Side-chain edits to a nanobody directed at a DUF2829 domain protein

The target is a DUF2829 domain-containing protein from Eubacteriales, and the sequence used may be a single domain of it: MWTLSTAHISRETDKWLIGQVKEPTEGLCVYKKTGGYFVYVPDDFDYEEMNLPEDIETIIAFAIGCGVDWICLDSDGPIENGFKTYEW

The starting binder is a 118-residue nanobody (VHH): QVKLEESGGGLVQAGGSLRLSCAASGRTSRLFEMGWFRQTPGKERELVAAIQLILGDTHYADSVKGRFTISRDNAKSTVYLQMNSLKPEDTAVYYCAALSGRGEYKYWGPGTQVTVSS

Predicted starting complex, target first:
């Protein structure tokens, strides 16, 4: 599992993630937690066929390239070098 | 959709230098790694250099280590290949390529010719 700060997603992407919790698109599983989200990326997830927000797309592309299938977005999570941060 | 476009190829004398550029456009947020491949007639494409777009980690073919340097400009979505101490054996078509998703380089530029004369 890879944990990183919710500072790496915009307010718009946060709203998008809430939508995925309520009405998930096939192939990406989003779970709400205190202070953020768990995101599961299945082995057969084809993110290029989805219309993902660009910030979460960059996070998912990096996770896939590194062989990670669980992402934890947490308000107390680390700030990762190389990823953009947003003001809320 | 991602589009790659190379520039900077040409004719150069042995011992000389050349700098290739590859500009990426479109949905570049989906890219994990970019690299340079080269191909001579009758041979398979070989990886020359690659750079991971977030961390900046690089790797090189043994035949170019110490002579070629790959770099990136995140603001311009561009990667560069600095080629120094060029040899006639470096003559090839150089292709920019990008890795997205799993496994294989999926996006390719049209290629640029590099010719090294003795």
């Amino acid at each position: 599992m890879w944990t990183l700060s919710t500072a790496h997603i915009s307010r718009e992407t946060d709203k998008w993630l809430i939508g995925q919790v309520k009405e998930p698109t096939e192939g990406l599983c989003v779970y709400k937690k205190t202070g953020g989200y768990f995101v599961y990326v299945p082995d057969d997830f084809d993110y290029e066929e989805m219309n993902l927000p660009e910030d979460i797309e960059t996070i998912i592309a990096f996770a896939i390239g590194c062989g990670v299938d669980w992402i934890c977005l947490d308000s107390d999570g680390p700030i990762e070098n190389g990823f953009k941060t947003y003001e809320w | 959709q991602v589009k790659l476009e190379e520039s900077g190829g040409g004719l150069v004398q042995a011992g000389g230098s050349l700098r290739l550029s590859c500009a990426a456009s479109g949905r570049t947020s989906r890219l994990f790694e970019m690299g340079w491949f080269r191909q001579t007639p009758g041979k398979e494409r070989e990886l020359v250099a690659a750079i991971q777009l977030i961390l900046g980690d690089t790797h090189y073919a043994d035949s170019v280590k110490g002579r070629f340097t790959i770099s990136r400009d995140n603001a311009k979505s561009t990667v560069y290949l600095q080629m120094n101490s060029l040899k006639p054996e470096d003559t090839a078509v150089y292709y920019c390529a990008a890795l997205s998703g799993r496994g294989e380089y999926k996006y390719w530029g049209p290629g640029t010719q590099v010719t090294v004369s003795s």

Residues are numbered sequentially along each chain, not by an antibody scheme. The site has an acidic region, including target E48, E54 and E57, and a less polar one around target F62, G65, C66 and F83. The binder's CDR1 spans both, CDR2 lies against target F62, and CDR3 meets target Y47, E48 and the loop before them. All structures and outcomes here are computed, and none has been measured in a laboratory. Each design is made from, and compared with, the best one so far, called the reference.

1. With R30G in place, the binder is predicted to outperform the starting design. In CDR1, the arginine packs against target Y47, E48 and E57 and forms salt bridges with both glutamates. Glycine keeps only the backbone hydrogen bond to Y47, while binder R102 gains contact with target G65. The lost contacts do not explain an improvement, although a long side chain may be costly to order here. R30G is carried forward into the new reference.

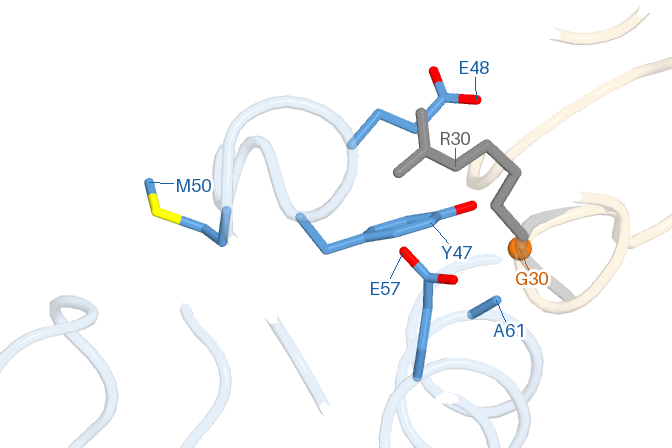
R30G near target Y47, E48, M50, E57 and A61, with the old side chain in gray, the new one in orange and target residues in blue. Throughout, dashed lines are the polar contacts of just the one model drawn; the discussion ignores those that don't recur across predictions.

2. Where S29R+G101A is made, predicted affinity falls sharply. Binder S29 in CDR1 normally rests against target E54 and hydrogen-bonds to E57 and T58, while G101 in CDR3 bonds through its backbone to target Y47. The variant cannot be placed reliably, so its contacts are unknown. Either small residue may occupy a space too tight for its replacement. The reference stands.

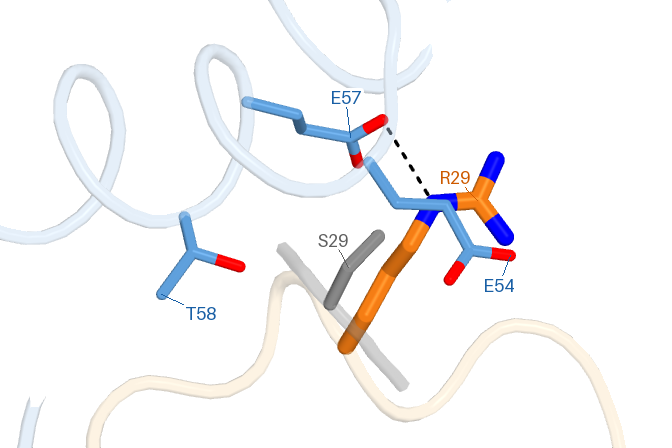
S29R with target E54, E57 and T58.

3. On the computed evidence, Q52R+Y107F is a loss for binding. In CDR2, Q52 lies against target F62, whereas arginine finds no lasting partner. In CDR3, phenylalanine still touches target E48 but lacks the hydroxyl with which tyrosine hydrogen-bonds to it. Either loss could account for the result, and neither edit is kept.

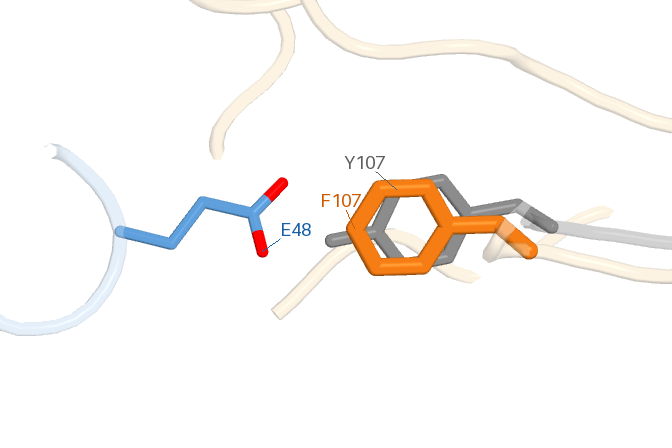
Y107F with target E48.

4. With F32V+I54M in place, the binder is expected to underperform the reference by a wide margin. Binder F32 in CDR1 covers target F62, G65 and C66, but valine reaches only A61. In CDR2, methionine retains the isoleucine's contacts with target F62 and F83 and misses G82. Both edits disturb the nonpolar part of the interface, and this design cannot apportion the cost. It is discarded.

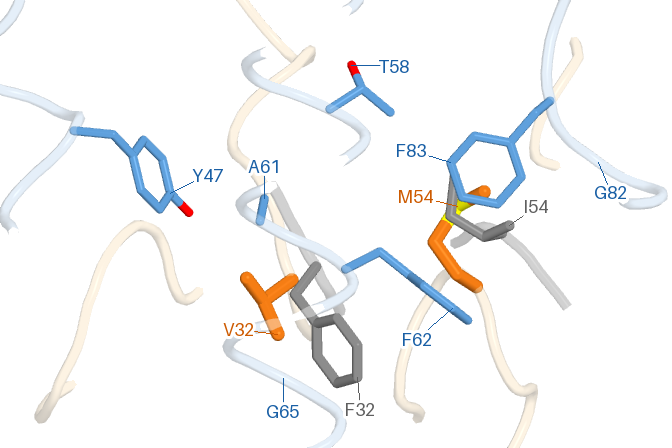
F32V+I54M with target A61, F62, G65, G82 and F83.

5. Where S29D+S100Y is made, modelled affinity drops steeply. No dependable complex emerges. Aspartate would put a negative charge beside target E54 and E57, and tyrosine would put a large ring where CDR3's S100 hydrogen-bonds to target E48. Repulsion and crowding are both plausible, and the reference is unchanged.

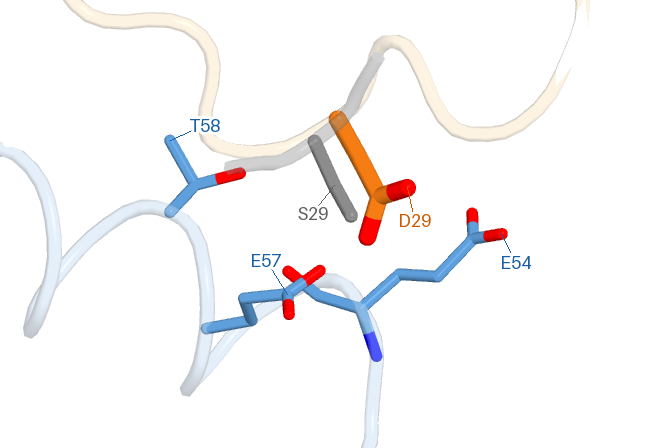
S29D, laid onto the earlier design's pose, with target E54, E57 and T58.

6. By prediction, R27Y+Y107F is a large loss for binding. Binder R27 in CDR1 forms salt bridges with target E54 and E57 and a hydrogen bond to the backbone of target L52. Tyrosine touches and hydrogen-bonds to E57 but offers no charge. Binder F107 now only grazes target E48, and binder R102 leaves target I64 and G65. The fall exceeds that of design 3, which shares Y107F, suggesting a role for the charge of R27 without isolating it. Both edits are dropped.

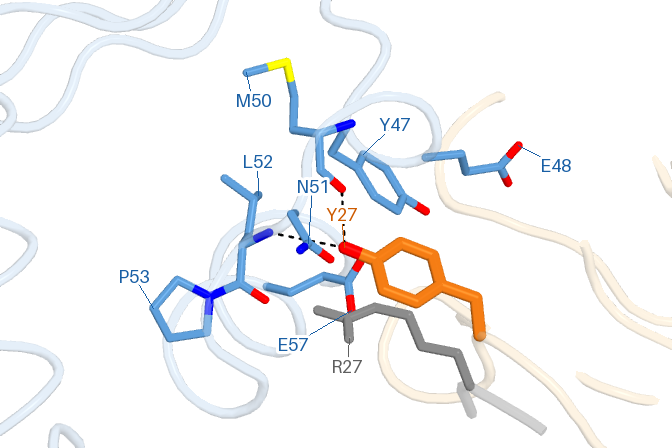
R27Y with target Y47, E48, L52 and E57.

7. With G30L in place, the binder is predicted roughly to match the reference. Leucine keeps the backbone bond to target Y47 and adds packing against Y47, E48 and E57. Binder R27 moves its backbone partners from target L52 to Y47 and E48, while binder S29 loses its bond to target T58. The gains and losses may cancel, and the position evidently has room for an uncharged side chain. The reference keeps glycine.

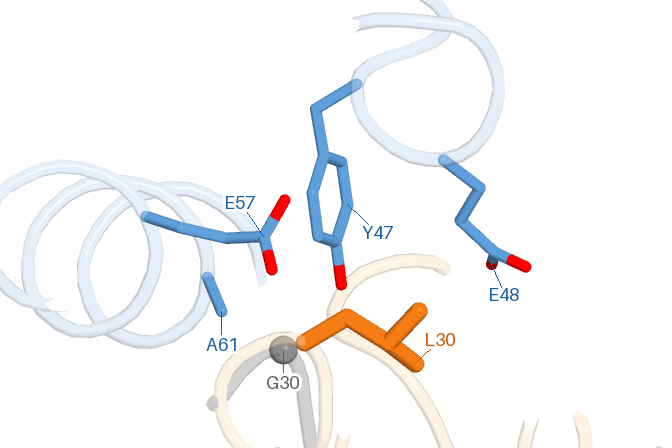
G30L with target Y47, E48, E57 and A61.

8. Where F32V is made alone, computed affinity falls a long way. Valine again trades target F62, G65 and C66 for A61, and binder Q52 also loses target F62. This edit is therefore sufficient for a loss like that of design 4. Because glycine has no side chain, target G65 probably offers a flat surface that a ring can cover and valine cannot reach. F32 is retained.

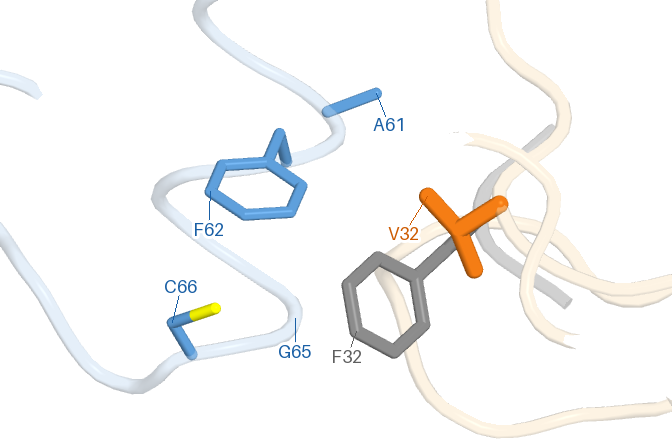
F32V with target A61, F62, G65 and C66.

9. In the prediction, S29Y+F32W is a severe loss for binding. Tyrosine lies against target E54 and E57 and preserves the backbone bond to T58, but gives up the serine's hydrogen bond to E57. Tryptophan touches target A61 and G65 while losing F62 and C66. Each larger residue thus forfeits a contact of its predecessor, and either could be responsible. Neither is adopted.

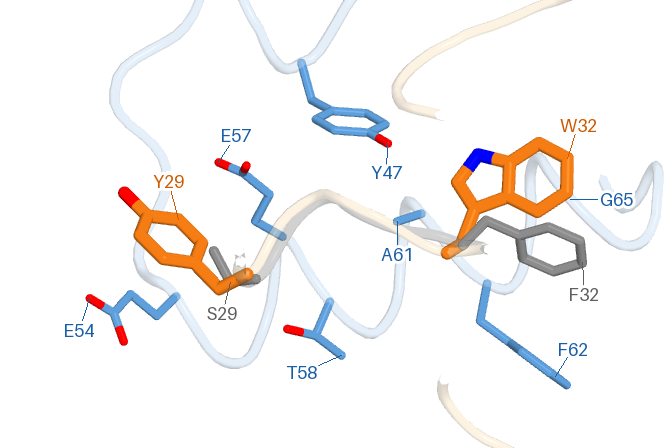
S29Y+F32W with target E54, E57, T58, A61, F62 and G65.

10. With R27N+Q52N in place, the binder is predicted to fall far behind the reference. Its position on the target is too uncertain for contacts to be read. Asparagine is shorter than both original residues and cannot form the salt bridges of R27 with target E54 and E57. It may also fall short of target F62 from binder position 52. The pair is set aside.

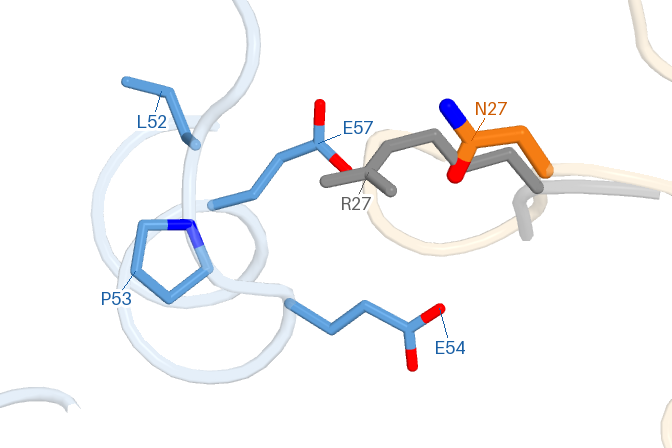
R27N, laid onto the earlier design's pose, with target L52, P53, E54 and E57.

11. Where F32W is made alone, expected affinity declines sharply. Tryptophan again sits on target A61 and G65, away from F62 and C66. The disturbance extends to CDR2, where Q52 loses target F62 and I54 loses target G82. Since both a smaller residue and a larger aromatic one fare badly, the fit appears to depend on the size and shape of phenylalanine, which stays.

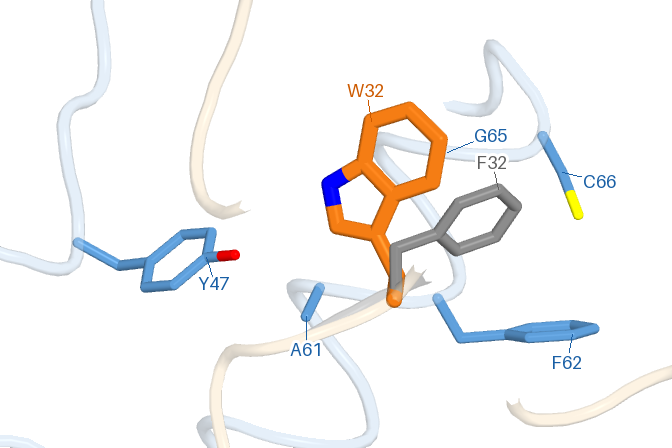
F32W with target A61, F62, G65 and C66.

12. As modelled, Y107N is a loss for binding. Tyrosine both packs against target E48 and hydrogen-bonds to it, whereas asparagine makes no persistent contact with the target. An amide can donate a hydrogen bond, but this one is presumably too short to deliver it. Together with the Y107F designs, this suggests that both reach and a hydroxyl are useful. Tyrosine remains.

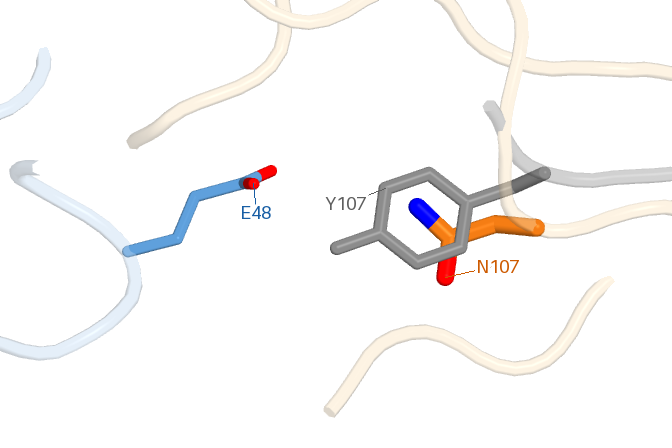
Y107N with target E48.

13. With S100R+R102I in place, the binder is predicted to do much worse than the reference. Arginine at position 100 replaces the serine's hydrogen bond with salt bridges to target D46 and E48, and packs against Y47 and E48. Isoleucine at 102 keeps target I64 but not G65, and binder Y107 stops packing on target E48. The new salt bridges do not rescue the design, perhaps because CDR3 is crowded or because it needs arginine at 102. The edits are not carried forward.

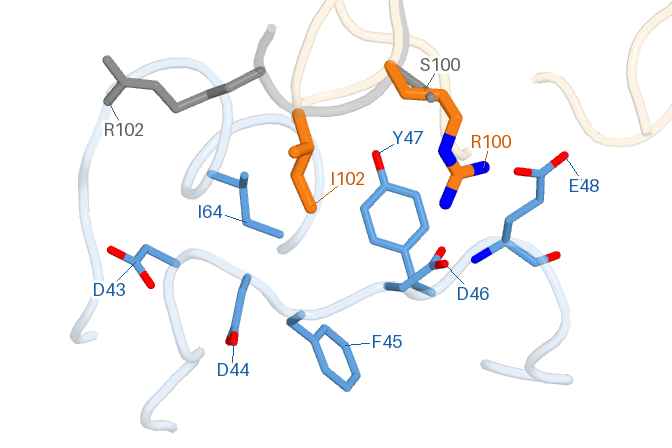
S100R+R102I with target D43, D46, Y47, E48 and I64.

14. Where G30M+L55R is made, predicted affinity climbs. Methionine preserves the backbone bond to target Y47 and packs against E48 and E57, with binder R27 shifting much as in design 7. In CDR2, arginine maintains the leucine's contact with target F62 and adds a salt bridge to E80. Its hydrocarbon stem and charged tip suit an aromatic residue with an acid nearby. The neutral result for G30L makes this bridge a tempting explanation, but neither edit is tested alone. Both enter the new reference.

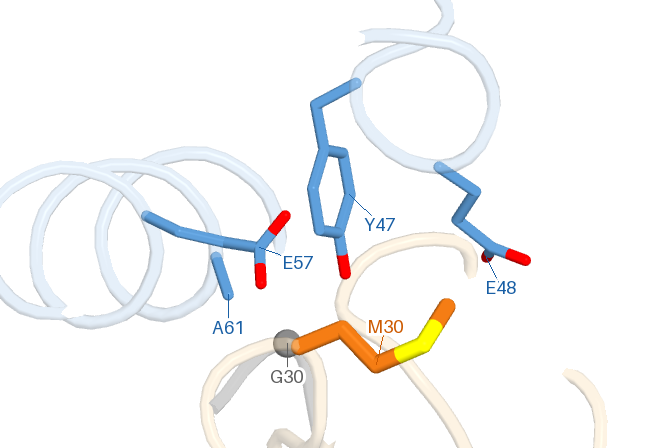
G30M with target Y47, E48, E57 and A61.

15. On the computed evidence, I54L is a large loss for binding. Leucine still touches target F62 and F83, but exchanges G82 for T58. The two residues are isomers, so shape is the likely cause: isoleucine branches closer to the backbone and may fit better against the target loop at G82. The reference keeps I54.

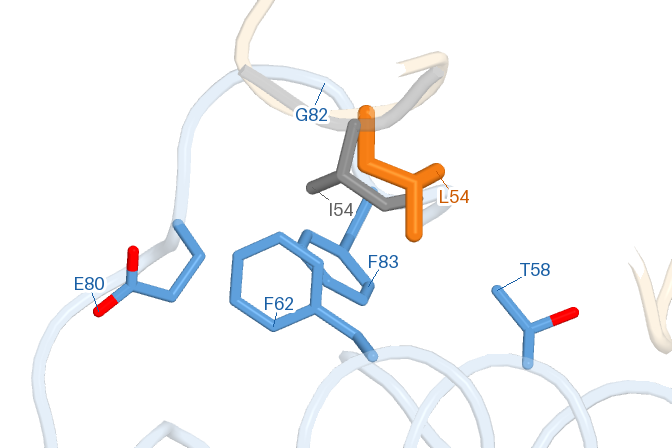
I54L with target T58, F62, G82 and F83.

16. With M30I+S100F in place, the binder is expected to underperform the reference. Isoleucine packs against target M50 and E57 but loses E48 and the backbone bond to Y47, which arginine, glycine, leucine and methionine all preserve. Phenylalanine lies against target Y47 and E48 without the serine's hydrogen bond. Either missing bond might explain the decline, and both edits are discarded.

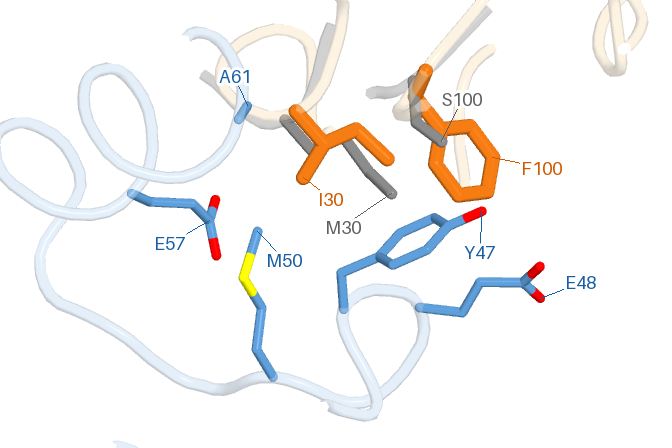
M30I+S100F with target Y47, E48, M50 and E57.

17. Where I54F is made, modelled affinity slips. Like leucine, phenylalanine contacts target T58, F62 and F83 and misses G82. The loss is smaller than with leucine, a difference the contacts do not explain. Every replacement tried here loses G82, which supports the inference that isoleucine's shape matters. The reference is unchanged.

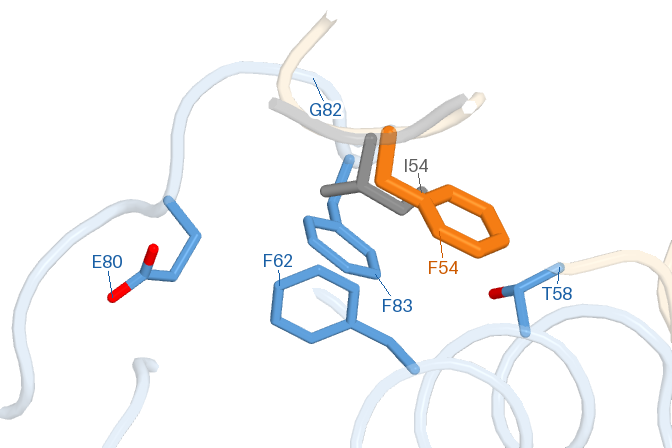
I54F with target T58, F62, G82 and F83.

The best design overall is design 14, which differs from the start by R30M+L55R: QVKLEESGGGLVQAGGSLRLSCAASGRTSMLFEMGWFRQTPGKERELVAAIQLIRGDTHYADSVKGRFTISRDNAKSTVYLQMNSLKPEDTAVYYCAALSGRGEYKYWGPGTQVTVSS

Its interface is modelled with confidence, and it is predicted to bind far better than the starting nanobody.

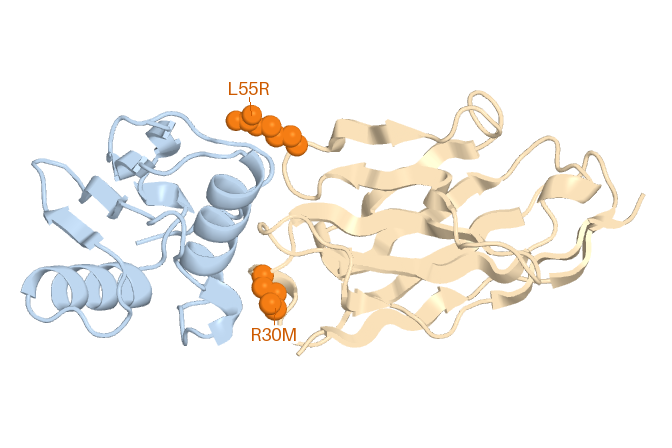
The final complex, with the target in pale blue, the binder in pale orange and the side chains changed by R30M+L55R as orange spheres.

Against this target, the predictions favor a closely fitted nonpolar patch flanked by polar contacts. The clearest requirements, each supported by single edits, are binder F32 over target F62, G65 and C66, binder I54 against target F62, G82 and F83, and binder Y107 hydrogen-bonded to target E48. Binder position 30 is more permissive, accepting glycine, leucine or methionine with its backbone bond to target Y47 intact.

On the weaker evidence of paired edits, the predictions favor binder arginines at 27, beside target E57, and at 55, bridging to target E80. They also favor keeping the binder's small S29, S100 and G101, along with Q52 and R102. The changes to avoid are resizing F32, reshaping I54, shortening Y107 and, more tentatively, enlarging the small residues. Positive charge is no general remedy on this acidic surface, since predicted binding improves when binder R30 gives up its salt bridges, and the designs with arginine at binder positions 29, 52 or 100 all fall behind.